The target is a protein from Planctomycetota that contains a cyclic nucleotide-binding domain. The site spans several strands, their adjoining loops and a helical face rich in charged residues.

Target sequence: MRLAGTTFKEAGKEFPKGTVLFKEGDVGTEMYLINSGEVKLSRKTIHGNVVLATLGFGEFFGEMSVITNKPRTVTAETISDCRLNVISKDILETLITGNPLVALSILKKLVFRLEDTYDLIEDLYIKHVKQDKLRNVS

The binder is a nanobody, starting from: EVQLLESGGGEVQPGGSLRLSCAASGFTKKRRNDHWYRQAPGKQREWVSTINFYGEIYYAESVKGRFTISRDNAKNTLYLQMSSLRAEDTAVYYCARRWMFPPSDKVWGQGTLVTVKP

Predicted structure:
């Protein structure tokens, strides 16, 4: 598994399918990098549990709590057998200090996620506008 | 809906090569993870290779150096170039696709049989 050309020497830790890594509201100081497998991120709403993202190889999560020092905003659960690197804030700082391209890689990946989020917002807005027009016609 | 259809399977001698294709119908511009899996008779489906959301490529240890995954976004097609084939590579090969945003269930193809003669 690589991050900005840096190869992790450890293969990571193994987590079987169905492992809840953390829950919304938990205090946590680590992020995760997916070496293999898939993880879903979900959140409770007034309309039930909503899956917000499904992540796979080379993707990371849990970074919001590391960066913002706030409780977990989502629940993370493995939906396959996974191998994950667990990265504390101190480890992340060491990685970035040793190779600043690690930070650039993280930024690029966050930018790609933001772009997809803009696309989703646009799709939802268009759907909402169409639904309002149908209601007003009737 | 996206539908996936594999092709390129067949019989081959040990040491031979095949190129599998996975054509997707239906359209989306959203980034996704593309995978190859395989299932030998009487065994569980096993992961073979992934090209992820960012274009990064991963292989199972059993196929590293022999198989090459690629994709052509203009043709909406995923490929698996298989070389130096061995009897243990005999399996039905499946492509699979999953989106990060919005999250989706994994979409599977119907499979294509690869038989490496003893």
């Amino acid at each position: 598994m690589r991050l900005a050309g840096t190869t992790f020497k450890e293969a990571g830790k193994e987590f079987p399918k169905g492992t809840v890594l953390f829950k919304e509201g938990d205090v946590g100081t680590e992020m995760y990098l997916i070496n293999s497998g898939e993880v879903k991120l979900s959140r409770k709403t007034i309309h039930g549990n909503v899956v917000l993202a499904t992540l796979g190889f080379g993707e990371f999560f849990g970074e919001m709590s590391v960066i913002t020092n706030k409780p977990r905003t989502v629940t993370a659960e493995t939906i396959s057998d996974c191998r994950l690197n667990v990265i504390s804030k101190d480890i992340l700082e060491t990685l970035i200090t040793g190779n600043p391209l690690v930070a650039l890689s993280i930024l690029k990946k966050l930018v790609f996620r933001l772009e997809d989020t803009y696309d989703l917002i646009e799709d939802l807005y268009i759907k909402h506008v169409k639904q309002d027009k149908l209601r007003n016609v009737s | 809906e996206v539908q996936l259809l594999e092709s390129g399977g067949g019989e081959v001698q040990p040491g031979g090569s095949l190129r599998l294709s996975c054509a997707a119908s239906g359209f989306t511009k959203k980034r996704r993870n593309d995978h190859w899996y395989r299932q030998a008779p009487g065994k569980q489906r096993e992961w073979v290779s992934t090209i992820n959301f960012y274009g990064e490529i991963y292989y199972a240890e059993s196929v590293k150096g022999r198989f090459t995954i690629s994709r052509d976004n203009a043709k909406n097609t995923l490929y698996l170039q298989m070389s130096s084939l061995r009897a243990e590579d005999t399996a039905v090969y499946y492509c699979a696709r999953r989106w990060m945003f919005p999250p989706s269930d994994k979409v599977w193809g119907q499979g294509t049989l690869v038989t490496v003669k003893p």

Numbering is sequential along each chain rather than antibody-style. All structures and effects on binding here are computed, not measured. Each variant mutates the baseline, the best binder so far.

## Variant 1

What happens when binder Tyr58, in CDR2, changes to Lys?

Result: Predicted binding is stronger, and Lys58 joins the baseline. Tyrosine lies against target Met1, Phe57 and Gly58; lysine keeps the Phe57 contact and hydrogen-bonds to target Asn35. A flexible polar group may suit this spot better than a bulky ring, though contacts also shift elsewhere.

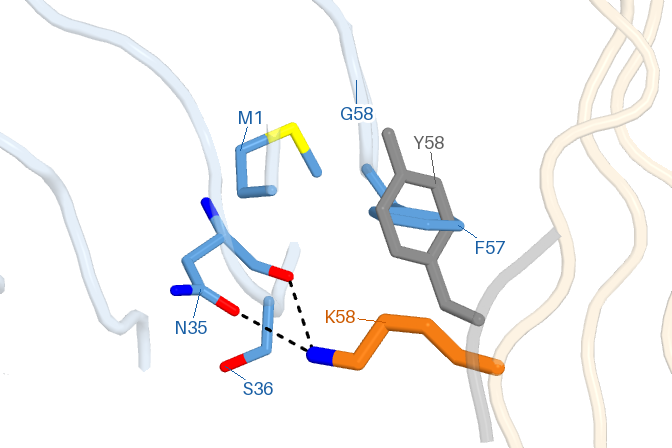
Tyr58 to Lys, with the old side chain gray, the new one orange, and target residues including Asn35 and Phe57 blue. Only one of the repeated predictions is pictured each time, with dashes for its possible hydrogen bonds; the discussion ignores those that don't recur across predictions.

## Variant 2

Does Lys106 to Arg, in CDR3, matter?

Result: The mutation is predicted to be harmless, and the baseline stays. Either positive side chain forms a salt bridge with target Glu38.

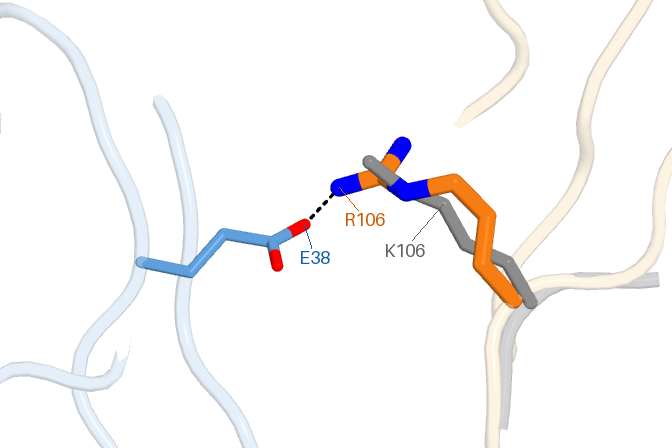
Lys106 to Arg beside target Glu38.

## Variant 3

How does Asn52 to Met, in CDR2, fare?

Result: It is predicted to weaken binding greatly. Asparagine rests against target Phe57 and hydrogen-bonds to its backbone. With methionine, the binder cannot be placed reliably, perhaps because it needs that short polar amide.

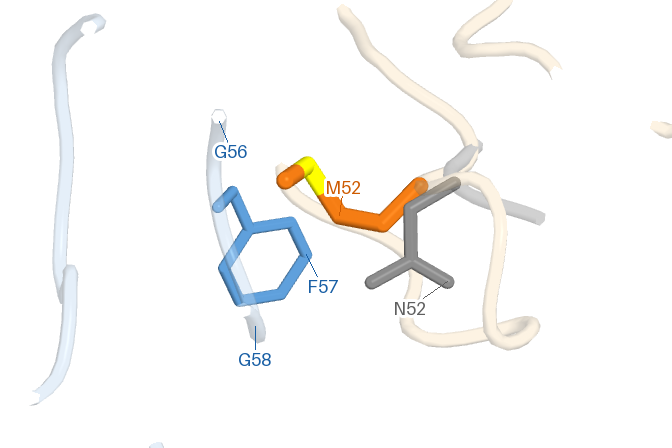
Asn52 to Met, overlaid on the baseline pose near target Gly56, Phe57 and Gly58.

## Variant 4

What about shortening a CDR2 acid, Glu56 to Asp?

Result: Predicted binding is about the same, so Glu56 stays. Both acids touch target Phe57. Elsewhere, binder Lys106 loses its salt bridge to target Glu38 at no evident cost.

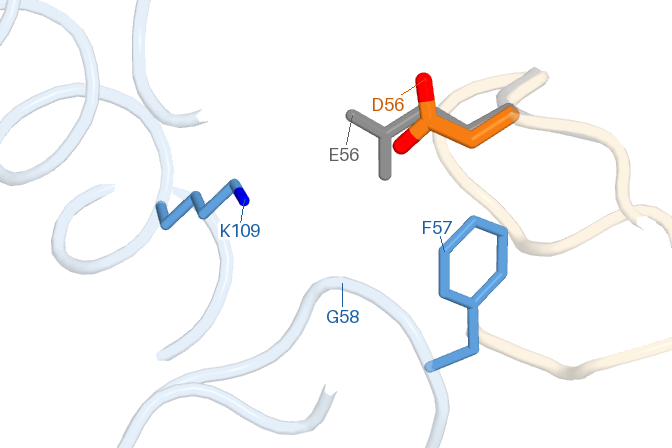
Glu56 to Asp near target Phe57 and Lys109.

## Variant 5

What does a compact, branched replacement do, Asn52 to Val?

Result: Predicted binding is far weaker, and no dependable pose emerges. Valine is close to asparagine in size, but its side chain cannot hydrogen-bond to the backbone of target Phe57, suggesting that compactness is not enough.

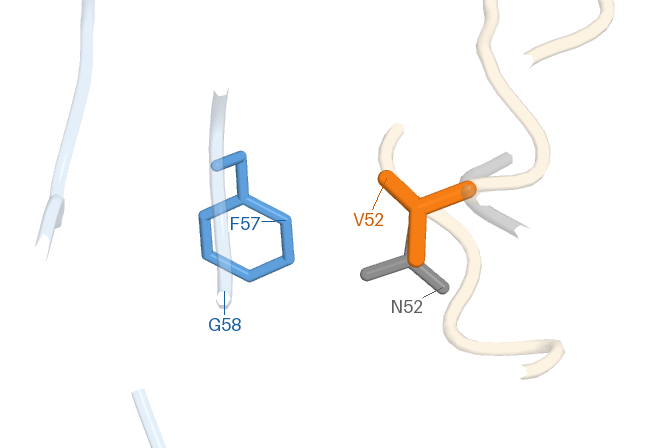
Asn52 to Val beside target Phe57 and Gly58.

## Variant 6

What comes of enlarging a CDR2 ring, Tyr54 to Trp?

Result: This is predicted to be harmless, and Tyr54 remains. Both rings lie against target Lys109 and Phe112 and hydrogen-bond to target Glu59. Tryptophan trades packing against Glu59 for target Lys108, but appears to do much the same job.

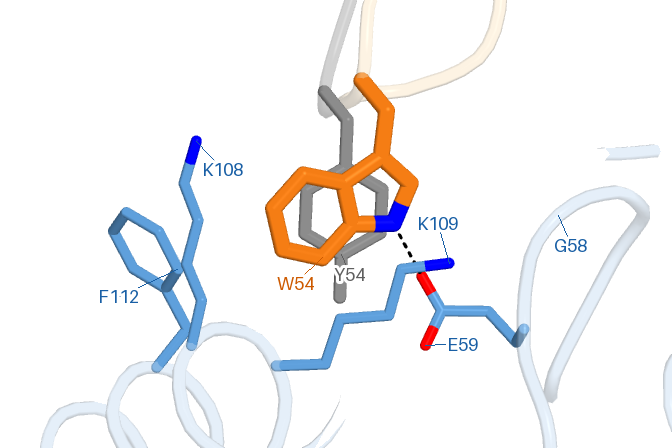
Tyr54 to Trp among target Glu59, Lys108, Lys109 and Phe112.

## Variant 7

How does binding respond to Arg98 to Ser, in CDR3?

Result: Predicted binding hardly changes, and the baseline stands. Arginine forms a salt bridge with target Glu38 and touches target Thr54, whereas serine makes no lasting contact. Either arginine contributes little, or shifts elsewhere compensate, such as binder Glu56 pairing with target Lys109.

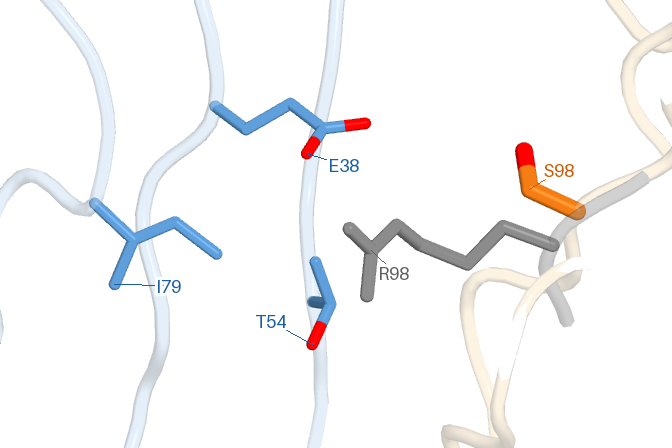
Arg98 to Ser near target Glu38 and Thr54.

## Variant 8

What if a CDR2 ring becomes a charge, Phe53 to Arg?

Result: The mutation is predicted to boost binding and is carried forward. Phenylalanine leans on target Phe112; arginine instead forms salt bridges with target Glu59 and Asp116, linking strand and helix. These acids probably favor a positive partner. Binder Arg31 also shifts its pairing from target Glu59 to target Glu115 and Asp119.

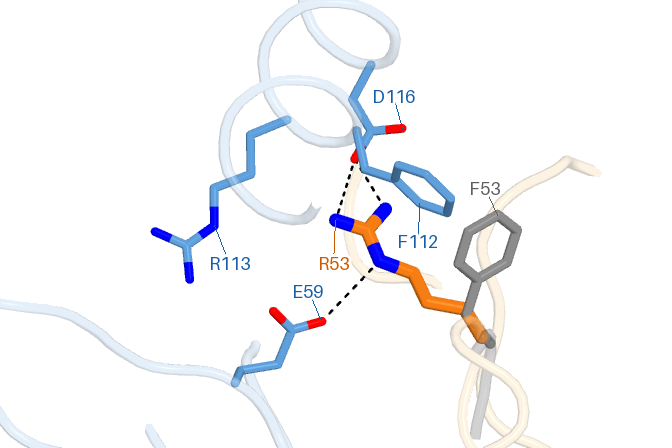
Phe53 to Arg among target Glu59, Phe112 and Asp116.

## Variant 9

Does Glu56 to His make a difference?

Result: It is predicted to diminish binding. Histidine still touches target Phe57 but lacks the salt bridge that glutamate makes to target Lys109 in this baseline. Since aspartate is tolerated, negative charge seems to matter more than length.

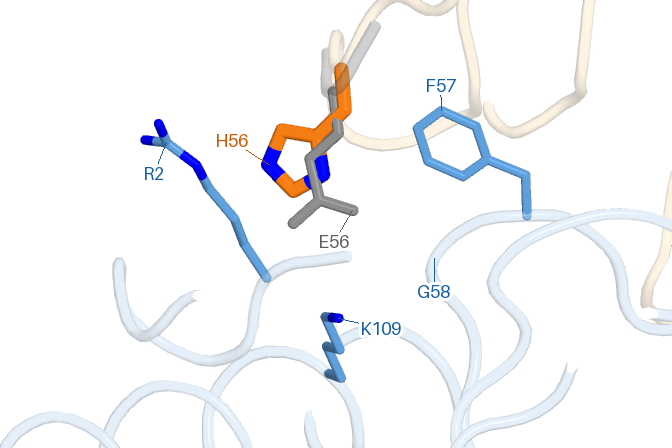
Glu56 to His near target Phe57 and Lys109.

## Variant 10

What follows from Asn33 to Asp, in CDR1?

Result: Predicted binding is essentially unchanged, and Asn33 stays. Both residues only graze target Gly56, so the added charge probably has little to act on.

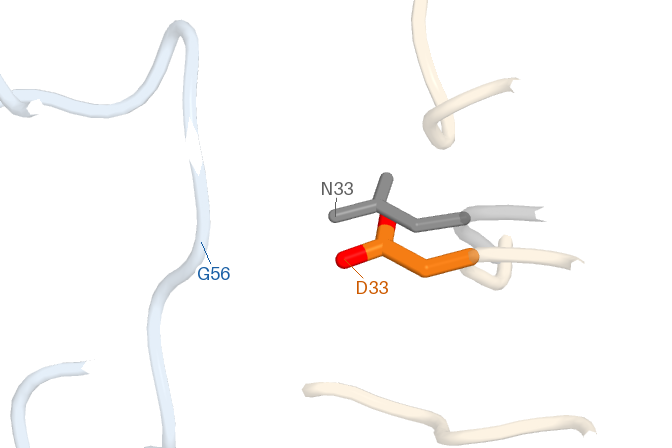
Asn33 to Asp beside target Gly56.

## Variant 11

How does another swap of ring for charge, Tyr54 to Arg, turn out?

Result: It is predicted to be very harmful. Tyrosine sits against target Glu59, Lys109 and Phe112 and hydrogen-bonds to the glutamate; with arginine, the binder's placement becomes uncertain. Losing the ring while bringing positive charge near Lys109 may be responsible.

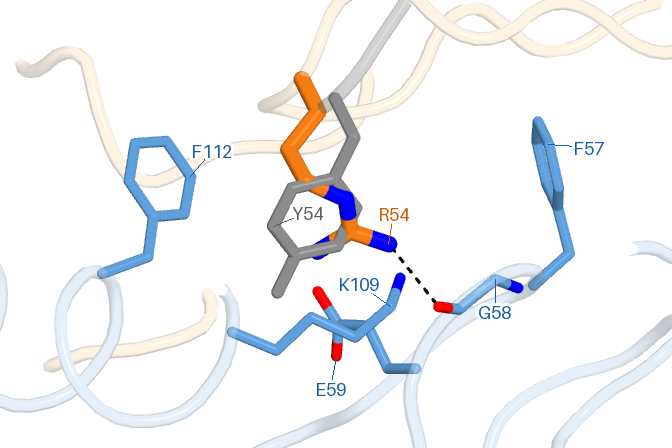
Tyr54 to Arg near target Glu59, Lys109 and Phe112.

## Variant 12

And the opposite charge, Tyr54 to Asp?

Result: Predicted binding is weaker. Aspartate pairs with target Lys109 and still touches target Phe112, but puts a negative charge beside target Glu59, tyrosine's hydrogen-bond partner. Repulsion and the missing ring plausibly outweigh the new salt bridge.

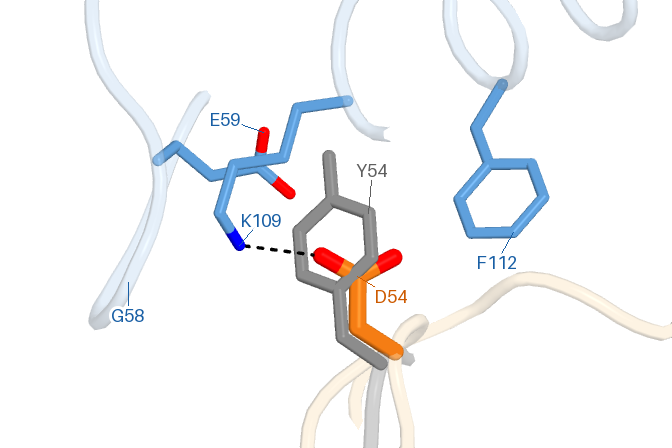
Tyr54 to Asp with target Glu59, Lys109 and Phe112.

## Variant 13

What is the effect of Arg32 to Tyr, in CDR1?

Result: It is predicted to be helpful, and Tyr32 enters the baseline. Neither residue touches the target consistently, so direct contacts do not explain the gain. The loop may resettle: binder Lys30 now pairs with target Glu115, while binder Arg31 gains contact with target Phe112 and loses its bridge to target Asp119.

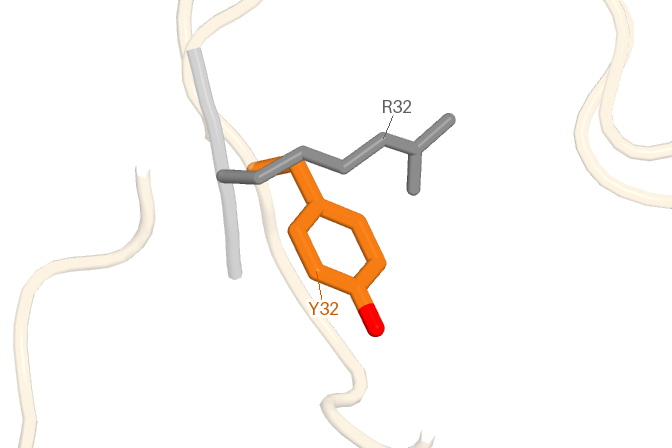
Arg32 to Tyr, with no target residue close enough to show.

## Variant 14

What does reversing a charge do, Lys58 to Asp?

Result: The reversal is predicted to be harmless, and Lys58 is retained. Aspartate keeps contact with target Phe57 but loses the hydrogen bonds to target Asn35. Those bonds therefore seem dispensable, and the earlier gain may owe more to replacing tyrosine.

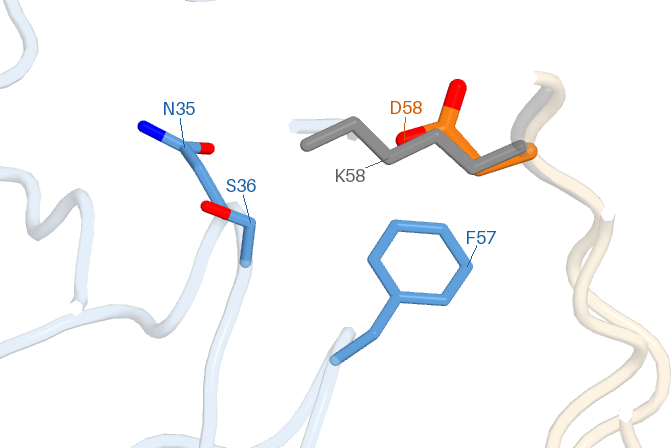
Lys58 to Asp near target Asn35, Ser36 and Phe57.

## Variant 15

How does a nonpolar side chain without a ring compare, Tyr54 to Leu?

Result: It is predicted to weaken binding. Leucine keeps the contacts with target Lys109 and Phe112 but misses target Glu59, and binder Arg53 ends up near the like-charged target Arg113. Hydrophobicity alone apparently cannot replace the ring's reach.

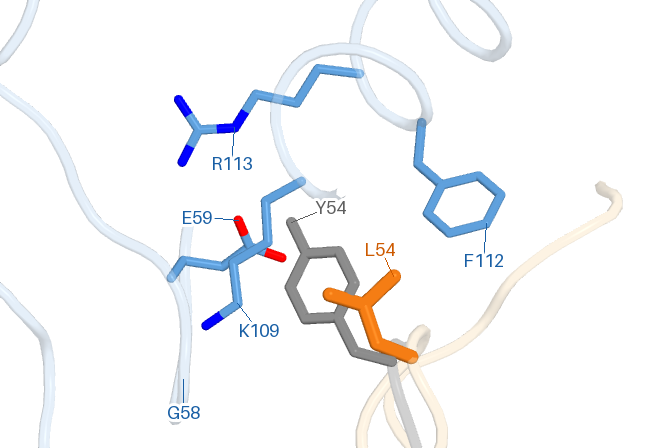
Tyr54 to Leu among target Glu59, Lys109, Phe112 and Arg113.

## Variant 16

What happens with Met100 to Asp, in CDR3?

Result: Predicted binding is comparable, so Met100 stays. Methionine touches target Leu55, Glu59 and Arg113. Aspartate instead meets target Ala53 and hydrogen-bonds to the backbone of target Thr54, but approaches the negative Glu59. Gains and losses may cancel.

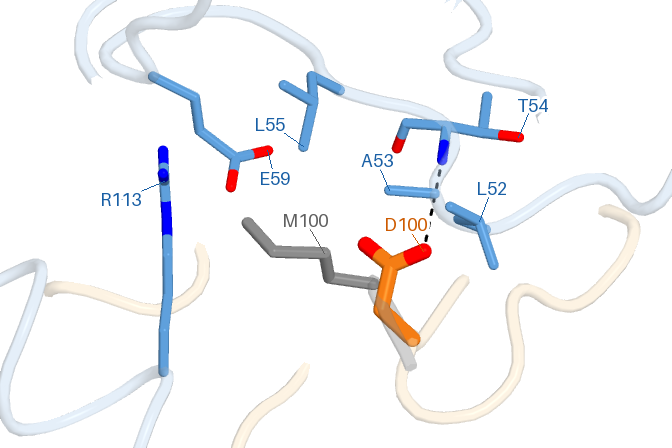
Met100 to Asp near target Ala53, Thr54, Leu55 and Glu59.

## Variant 17

What about a near match in shape, Asn52 to Leu?

Result: It is predicted to diminish binding sharply, leaving no trustworthy model of the complex. Like methionine and valine, leucine lacks the amide that bonds to the backbone of target Phe57, which points to that bond as an anchor.

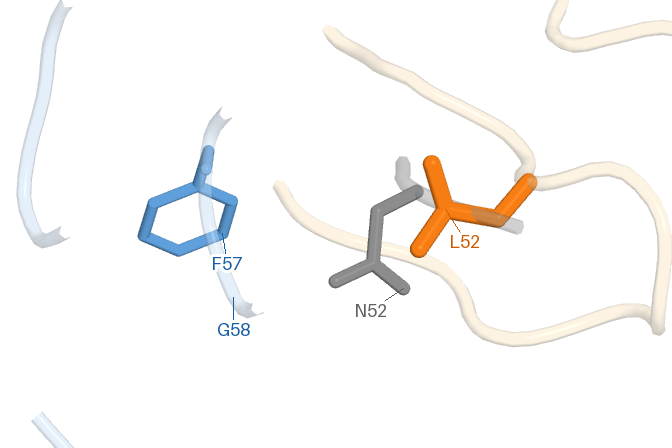
Asn52 to Leu beside target Phe57 and Gly58.

## Variant 18

How does Arg98 to Trp fare?

Result: It is predicted to strengthen binding and becomes the baseline. Tryptophan gives up the salt bridge to target Glu38 but spreads across target Glu38, Thr54, Leu55 and Gly56. As serine is tolerated here, the charge seems optional, and broader packing probably supplies the gain.

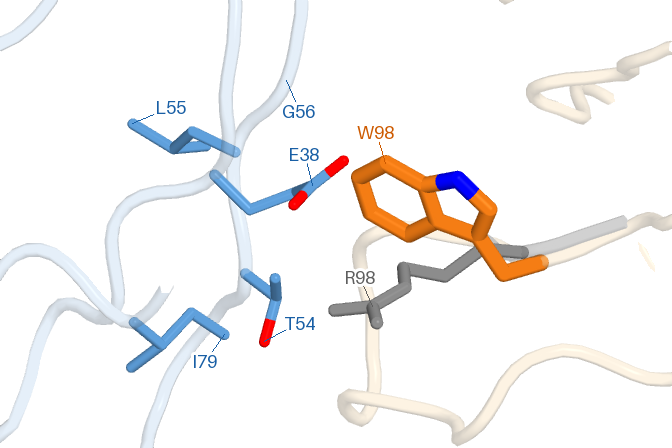
Arg98 to Trp with target Glu38, Thr54, Leu55 and Gly56.

## What the predictions favor

The best design combines Tyr58 to Lys, Phe53 to Arg, Arg32 to Tyr and Arg98 to Trp. Its predicted binding is far stronger than the starting design's, and its interface is modelled with confidence.

Final sequence: EVQLLESGGGEVQPGGSLRLSCAASGFTKKRYNDHWYRQAPGKQREWVSTINRYGEIKYAESVKGRFTISRDNAKNTLYLQMSSLRAEDTAVYYCARWWMFPPSDKVWGQGTLVTVKP

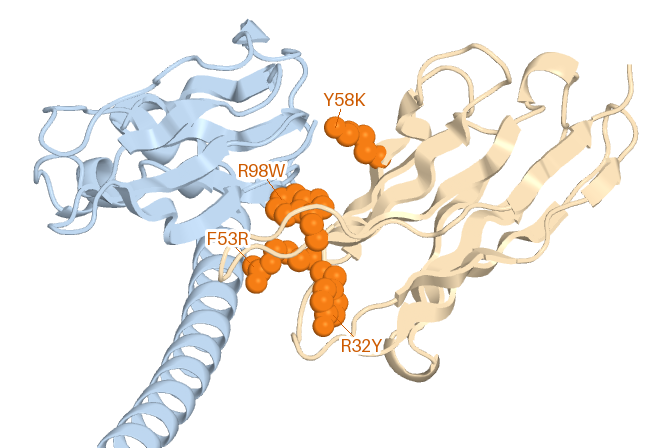
The final complex, with the target pale blue, the binder pale orange and the mutated side chains as orange spheres.

In CDR2, the predictions favor Asn52 against the backbone of target Phe57, and a positive residue at 53 between target Glu59 and Asp116. Binder position 54 suits an aromatic hydrogen-bond donor, Tyr or Trp, beside target Glu59, Lys109 and Phe112. Position 56 prefers an acid, while 58 accepts either charge.

In CDR3, a broad ring is favored at 98, over target Thr54 to Gly56. Binder Phe101, Pro102 and Pro103 add packing, and Lys29, Lys30 and Arg31 in CDR1 pair with the target's helical acids, although none of these is varied. Binder Tyr32 appears to help indirectly, and positions 33, 100 and 106 tolerate the mutations tried.

The predictions argue against nonpolar replacements for binder Asn52, charged or aliphatic side chains at 54, and histidine in place of the acid at 56.